The target is peptide deformylase from Eubacteriales.

Target sequence: MAIRNILNKKDETLHKVCKPVIKFDDRLHTLLDDMAETLAKAEGVGLAAPQVGVLRRLVIIDPYDGTGVHELINPEILEHSEETQRVQEGCLSCPGEWGYTIRPKRVKFKAQDRNGKWYEMEVEDLFAQAVCHELDHLDGILFLEKVVEFIDPEEIQQ

Starting minibinder sequence: GLSEEEEFAAYYKLMRKLVRKLAAEHGGTVDFTEAERREIVRFYHKHFGMFPLTRKMLEAFAQ

Co-folded model of the target and the binder:
């Protein structure tokens, strides 16, 4: 298992649309393990495969709610609440840039686990924010396009 | 219920209390153990979203 390099927003890879995962094999499992280690070292909430240079539709999310790291392969949002949340957002690929985004308060999604089995979840708050953020990466969309108000780092620290 | 502003202020105070307690155990520094960092990061993301916790921010909490 290894730490993977997280790509910067200037890398063209982050603007590309990812292809589905078709093979649920040992290479996929190694990638997921590496991404989890990379995310944990960065102390982040989520990480999408294109951020580590792999143009496949998979993301991982640690919502910090005690349930551990969730693996979302070939994820699809099924429903989202009309109620929204105005939340502080940042990205490991966009160092030094922070902003408020408006995201659904709740999201229902389906995804596959590492063995290709489909599951569904309805999530809220941080987890829902993270799902929207990471799935945008799979379509080459950075959160910077969704910011309604940029944050001066010095203001957030006080 | 508290308003969003009142909840933020309450969690900000709790964050400062947590960080100051740990800093006192480390001679006033924020050079925490891995376990202590994990506790701080968990509390931070739970209440403050996806915004990364920088060392400068952590030092500010310790004051």
């Amino acid at each position: 298992m290894a730490i993977r390099n997280i790509l910067n927003k200037k890398d063209e890879t982050l603007h590309k649309v990812c292809k589905p995962v078709i093979k649920f094999d040992d290479r996929l499992h190694t990638l997921l393990d590496d991404m989890a280690e990379t995310l944990a070292k960065a102390e982040g909430v989520g990480l999408a495969a294109p951020q580590v240079g792999v143009l496949r539709r998979l993301v991982i999310i640690d919502p910090y709610d005690g349930t551990g790291v969730h693996e979302l392969i070939n994820p699809e949002i099924l429903e989202h609440s009309e109620e929204t949340q105005r939340v502080q957002e940042g990205c490991l690929s966009c160092p030094g840039e922070w902003g408020y985004t408006i995201r659904p308060k709740r999201v229902k999604f389906k995804a596959q686990d590492r063995n290709g089995k489909w599951y569904e979840m309805e999530v809220e708050d941080l987890f829902a924010q993270a799902v929207c953020h990471e799935l945008d990466h799979l379509d080459g969309i950075l959160f910077l396009e969704k910011v309604v108000e940029f944050i001066d780092p010095e203001e957030i620290q006080q | 219920g508290l308003s969003e502003e009142e909840e933020f202020a309450a969690y900000y105070k709790l964050m400062r209390k947590l960080v100051r307690k740990l800093a006192a155990e480390h001679g006033g520094t924020v050079d925490f153990t891995e376990a202590e960092r994990r506790e701080i990061v968990r509390f931070y993301h739970k209440h403050f979203g996806m915004f990364p916790l920088t060392r400068k921010m952590l030092e500010a909490f310790a004051q």

None of these binders has been made or tested, so all structures and binding effects are predictions.

With the mutations R42A/A60S, the binder is predicted to bind the target about as before. The changes lie in its second and third helices. Neither this variant nor the start can be placed reliably on the target, so there are no contacts to compare, and the start remains the best design so far.

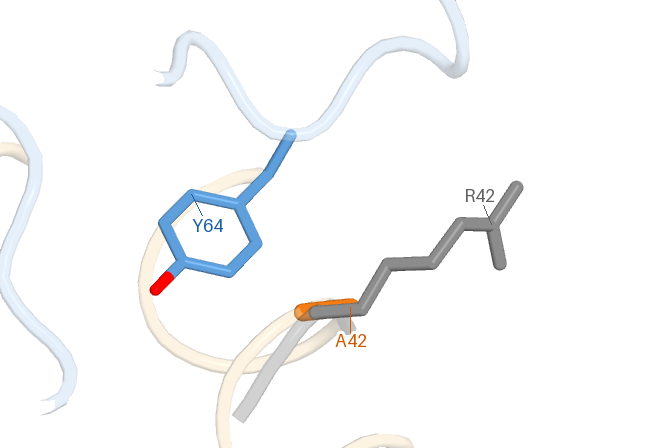
Binder mutation R42A near target Y64, with the old side chain in gray, the new one in orange and target residues in blue. In every panel, a dashed line is a polar contact in that particular model; the text follows the consensus of the predictions, so the two can differ.

Owing to R37W/F48M, the complex is expected to weaken. In the second helix, a positive side chain becomes a bulky aromatic one, and a ring becomes a flexible chain. The binding geometry stays uncertain and offers no explanation, and the pair is dropped.

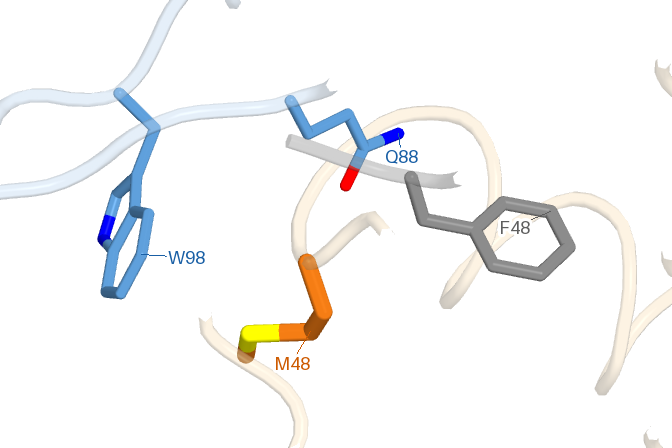
F48M beside target Q88 and W98, with the old binder laid onto the new pose.

The V41Y/F51H variant is compared with the best design so far, and its predicted binding is judged worse. It puts polar rings in the second helix and the following loop. With no dependable placement, the cause is unclear, and the start is retained.

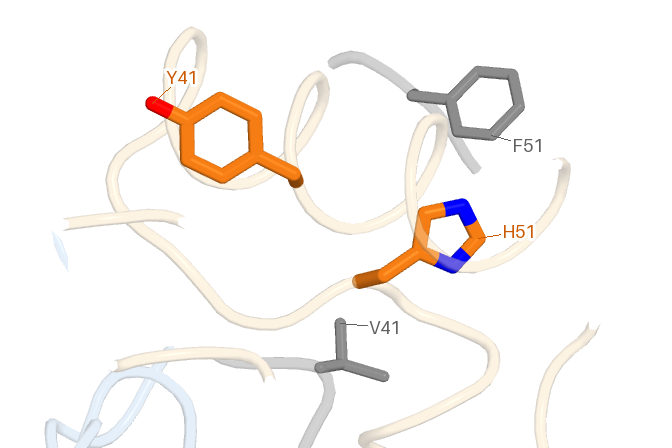
V41Y/F51H, with the old binder laid onto the new pose and no target residue close enough to draw.

Set against the start, the R37K/M50Y variant is found to have inferior computed binding. Lysine keeps the charge in the second helix, while tyrosine brings a rigid ring into the loop. The pose is still unresolved, and neither mutation is kept.

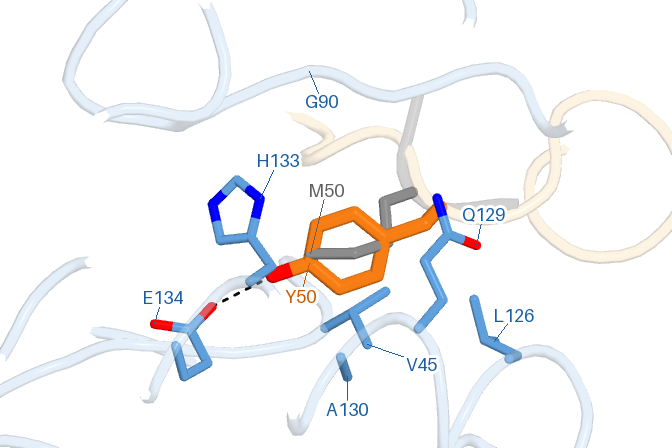
M50Y among target V45, G90, L126, Q129, A130, H133 and E134.

In the E5K/F51M variant, the modelled interaction is greatly strengthened, making it the best design so far. The binder now takes a well-defined position. Its K5, in the first helix, forms a salt bridge with target E155, which the original glutamate might have repelled. Its loop residue M51 rests against target Q88, W98 and I156, where a flexible chain may fit better than a ring. Either change could be responsible, and both are carried forward.

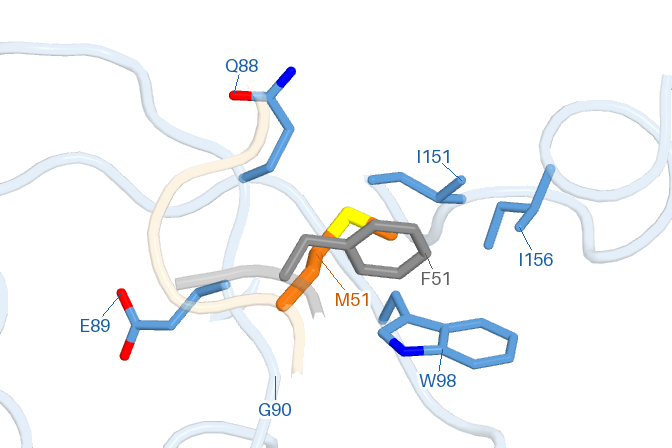
F51M among target Q88, E89, G90, W98, I151 and I156.

With K5N/M50S, the binder is predicted to bind far less readily. Before the change, binder M50 nestles among target V45, E89, Q129, A130 and H133, while its backbone hydrogen-bonds to the backbones of target Q88 and G90. Serine is probably too small and polar for that pocket, and asparagine lacks the charge that pairs with target E155. The defined pose disappears, and the variant is set aside.

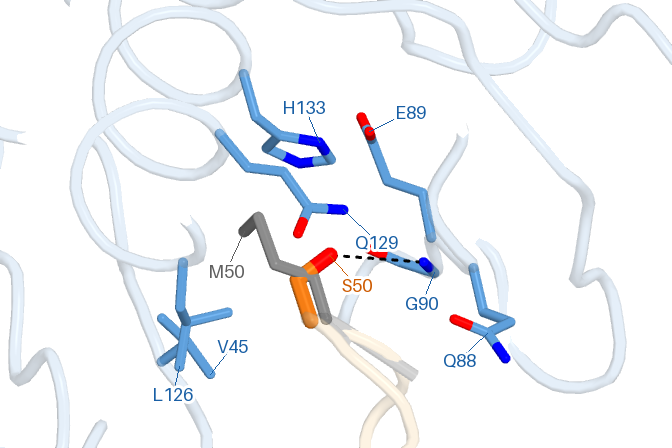
M50S among target V45, Q88, E89, G90, L126, Q129 and H133.

Owing to A9K/R42A, the modelled complex strengthens, and both mutations join the best design so far. Binder position 9, in the first helix, has no lasting target contact before or after. In the second helix, A42 still lies against target Y64 but gives up the arginine's hydrogen bond to that residue's backbone. The contacts do not explain the gain.

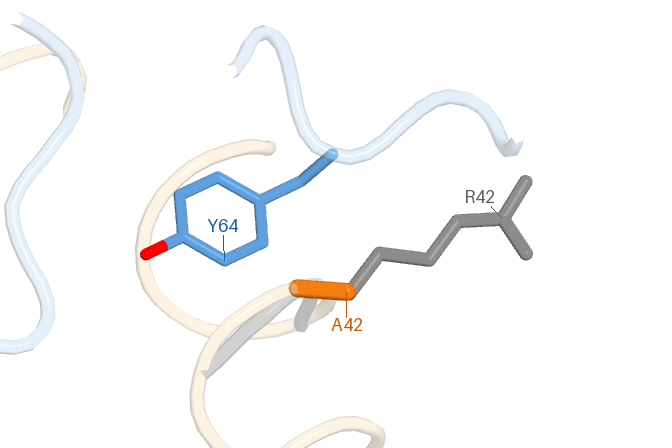
R42A beside target Y64.

The R37A/F48L variant is weighed against that design, and its predicted binding is judged far worse. Alanine removes the packing and salt bridge between binder R37 and target E43. Binder F48 only grazes target Q88, though it might support the binder's own fold. Either loss could explain why the variant has no reliable pose, and it is discarded.

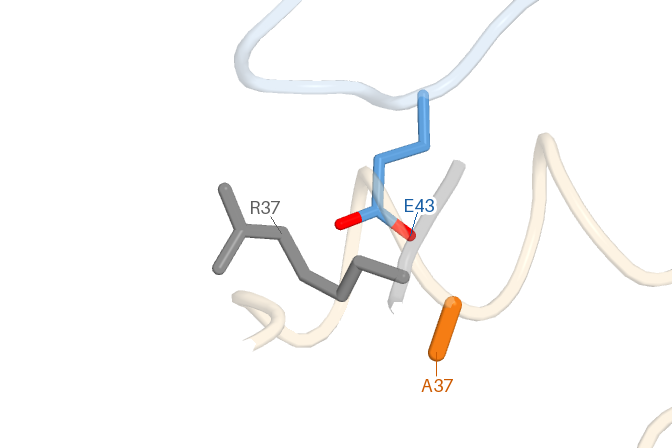
R37A near target E43, with the variant laid onto the earlier design's pose.

Set against the best design so far, H45D/M50L shows far inferior computed binding and is dropped. Binder H45, in the second helix, hydrogen-bonds to the backbone of target E43 and leans on target V45 and Y64. Aspartate would bring negative charge to an acidic neighbourhood, and branched leucine may fit the methionine's pocket poorly. These are inferences, since the variant's placement is uncertain.

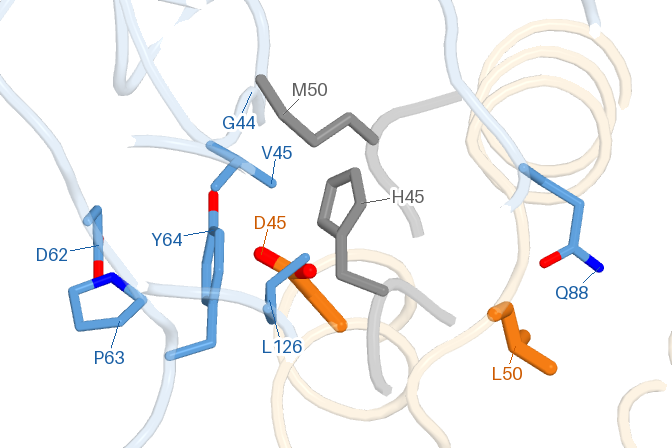
H45D/M50L with target G44, V45, D62, P63, Y64, Q88 and L126, the variant laid onto the earlier design's pose.

In the E4V/F48T variant, the predicted interaction is greatly weakened. Binder E4, in the first helix, lies against target R86 and Y100 and forms a salt bridge with the arginine, although it also sits near the like charge of target E149. Valine can form no such bridge, and threonine removes a large hydrophobic ring from the second helix. No clear pose remains, and neither change is kept.

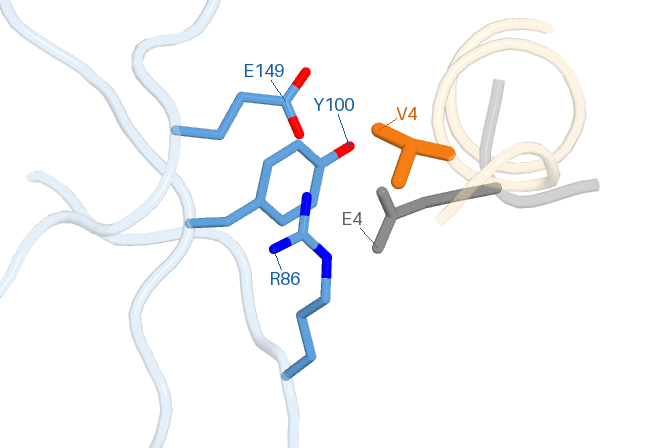
E4V near target R86, Y100 and E149, with the variant laid onto the earlier design's pose.

With K5D/F8Y, the binder is expected to bind less readily. In the best design so far, K5 only brushes target E155, and aspartate makes no steady contact. Also in the first helix, the ring at position 8 trades target I156 for Q88 and Y100. Binder M57 gains contact with target W98, but binder E4 leaves target Y100 and E149, and the backbone of binder H47 loses its hydrogen bond to target Q88. The helices may be sitting less favorably, and the pair is dropped.

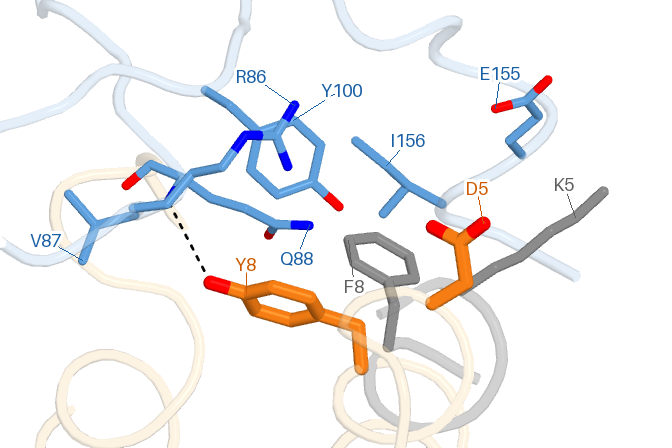
K5D/F8Y with target R86, V87, Q88, Y100, E155 and I156.

Owing to K5G/R16L, the modelled complex weakens sharply. These first-helix positions lose only glancing contacts with target E155 and Q158. Binder F8 gains contact with target Q88, while binder E4 and H47 lose the same contacts as in the previous variant. Glycine tends to loosen helices, so part of the cost may be indirect. Neither mutation is retained.

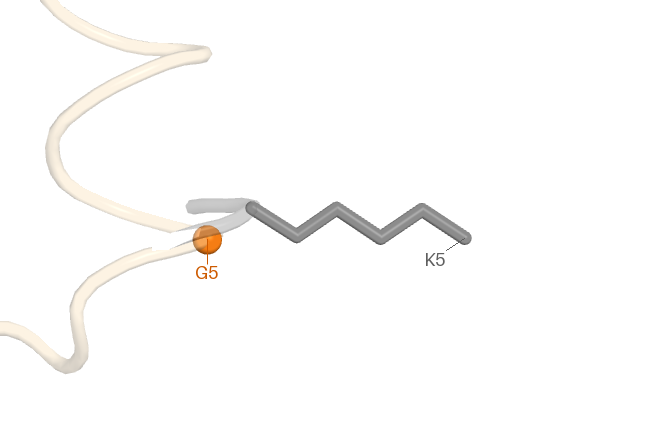
K5G, with the old binder laid onto the new pose and no target residue close enough to draw.

The E4Q/Y12L variant is compared with the best design so far, and its predicted binding is judged better. Binder Q4 stays against target R86 and Y100, replacing the salt bridge with hydrogen bonds to the arginine's side chain and backbone. Being neutral, it plausibly avoids repulsion from target E149. Further along the first helix, L12 keeps contact with target I156 but gives up Q157 and Q158. Binder R16 now hydrogen-bonds to the backbones of target I156 and Q158, perhaps because leucine leaves room, and binder F8 reaches target Q88. The two effects cannot be separated, and both mutations are carried forward.

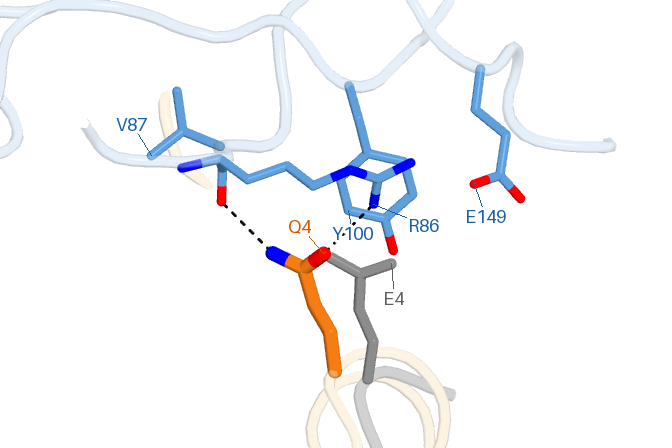
E4Q beside target R86, V87, Y100 and E149.

Set against this new best, F8R/H45F has far inferior computed binding. Binder R8 hydrogen-bonds to target Q88 and Y100, touches I151 and I156, and forms a salt bridge with E155. Binder F45 stays against target V45 and Y64 but lacks the histidine's hydrogen bond to the target E43 backbone. Despite some gains elsewhere, binder R16, V41 and A42 lose their links to target I156, E43 and Y64, respectively. New contacts need not repay the ones they displace, and the variant is dropped.

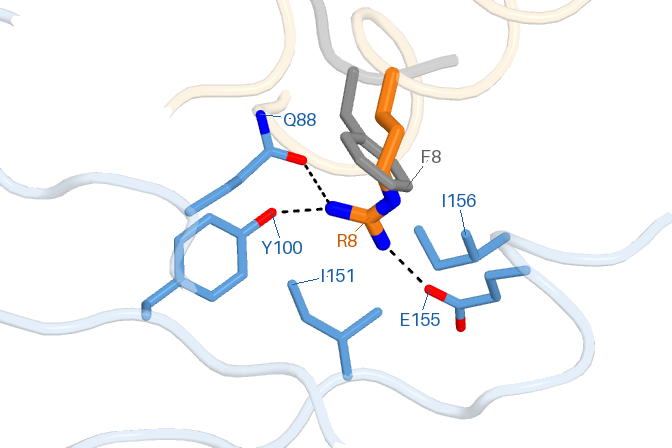
F8R among target Q88, Y100, I151, E155 and I156.

In the H45F/M51F variant, the predicted interaction is greatly weakened. The histidine's hydrogen bond is again forfeited, and a rigid ring replaces the methionine lying against target Q88, E89, W98 and I156. As with every earlier design carrying F51, the pose is uncertain. This suggests that methionine suits the site, although H45F may share the blame. Neither is kept.

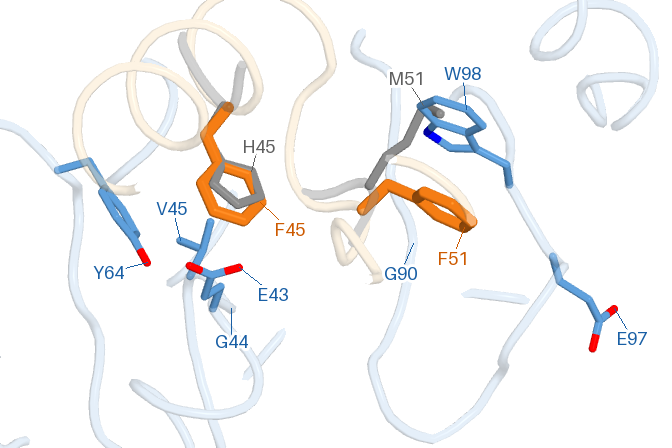
H45F/M51F with target E43, G44, V45, Y64, G90, E97 and W98.

With F8Y/M50F, the binder is predicted to bind far less readily. Its F50 keeps the methionine's contacts and adds target G46 and L126, while its Y8 touches target Q88 but no longer E155. Binder L12, R16 and M51 all lose hold of target I156. The added bulk at either site may shift the binder, and the pair is set aside.

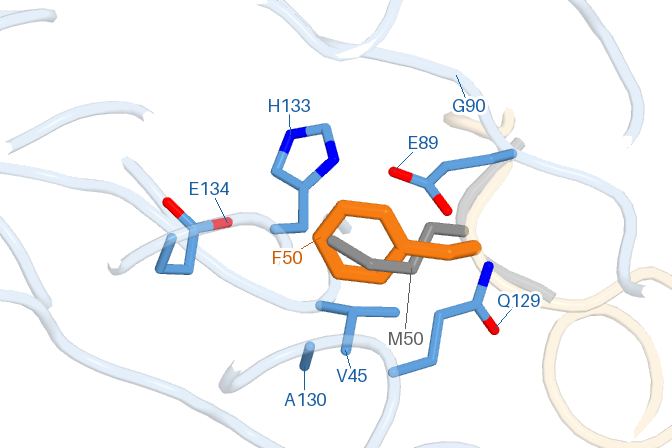
M50F among target V45, E89, G90, Q129, A130, H133 and E134.

Owing to Q4E/M50F, the complex is expected to weaken greatly. Binder E4 regains its salt bridge with target R86, but loses the glutamine's hydrogen bonds and puts negative charge back near target E149. Binder F50 again occupies the pocket, and binder R16 again loses its bond to target I156. The repetition casts suspicion on the ring without isolating it, and the best design so far stands.

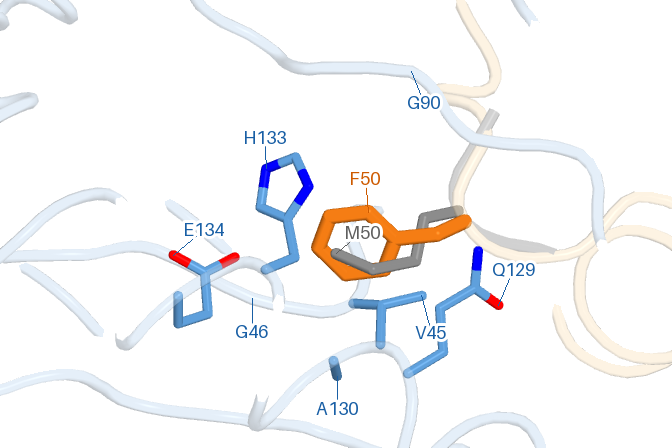
M50F among target V45, G46, G90, Q129, A130, H133 and E134.

The K5R/R37G variant is weighed against the best design so far, and its predicted binding is judged far worse. Arginine preserves the charge at a binder position that scarcely reaches target E155. Glycine removes the salt bridge to target E43 and may destabilize the second helix, making it the likelier cause. The variant has no dependable pose and is not kept.

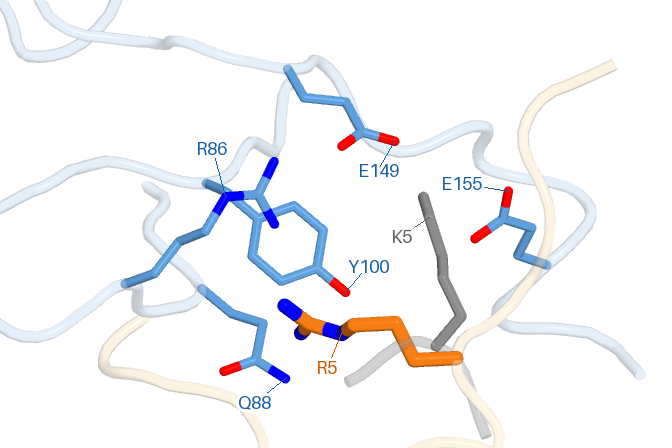
K5R with target R86, Q88, Y100, E149 and E155, the variant laid onto the earlier design's pose.

The best design overall carries E4Q/E5K/A9K/Y12L/R42A/F51M. It has a confidently modelled interface and is predicted to bind far better than the start.

Final sequence: GLSQKEEFKAYLKLMRKLVRKLAAEHGGTVDFTEAERREIVAFYHKHFGMMPLTRKMLEAFAQ

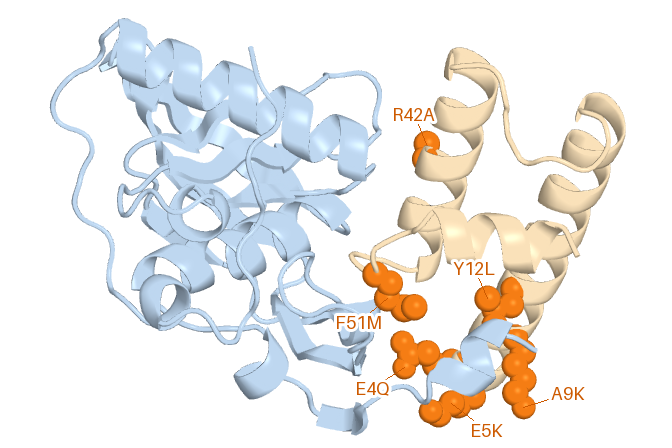
The whole final complex, with the target in pale blue, the binder in pale orange and side chains that differ from the start as orange spheres.

The predictions favor an interface centred on two flexible, hydrophobic methionines in the binder's loop. M50 fills the pocket formed by target V45, E89, Q129, A130 and H133, and pairs its backbone with target Q88 and G90. M51 lies against target Q88, E89, W98 and I156, and binder P52 covers target G90, C91 and L92.

In the binder's second helix, they favor a positive R37 and a hydrogen-bonding H45, both directed at target E43. Binder R38 pairs with target D62, while V41 and a small A42 rest on target Y64. In the first helix, they favor a neutral amide at position 4 for target R86, lysine at positions 5 and 9, and phenylalanine at 8 against target Q88 and E155. Leucine at 12 meets target I156, and arginine at 16 bonds to the nearby target backbone.

Because every variant changes two residues, each single-position preference is an inference. With that caution, the predictions argue against replacing either loop methionine, putting glycine in the helices, or giving up binder F8, R37, H45 or F48, even when the replacement appears to touch more of the target.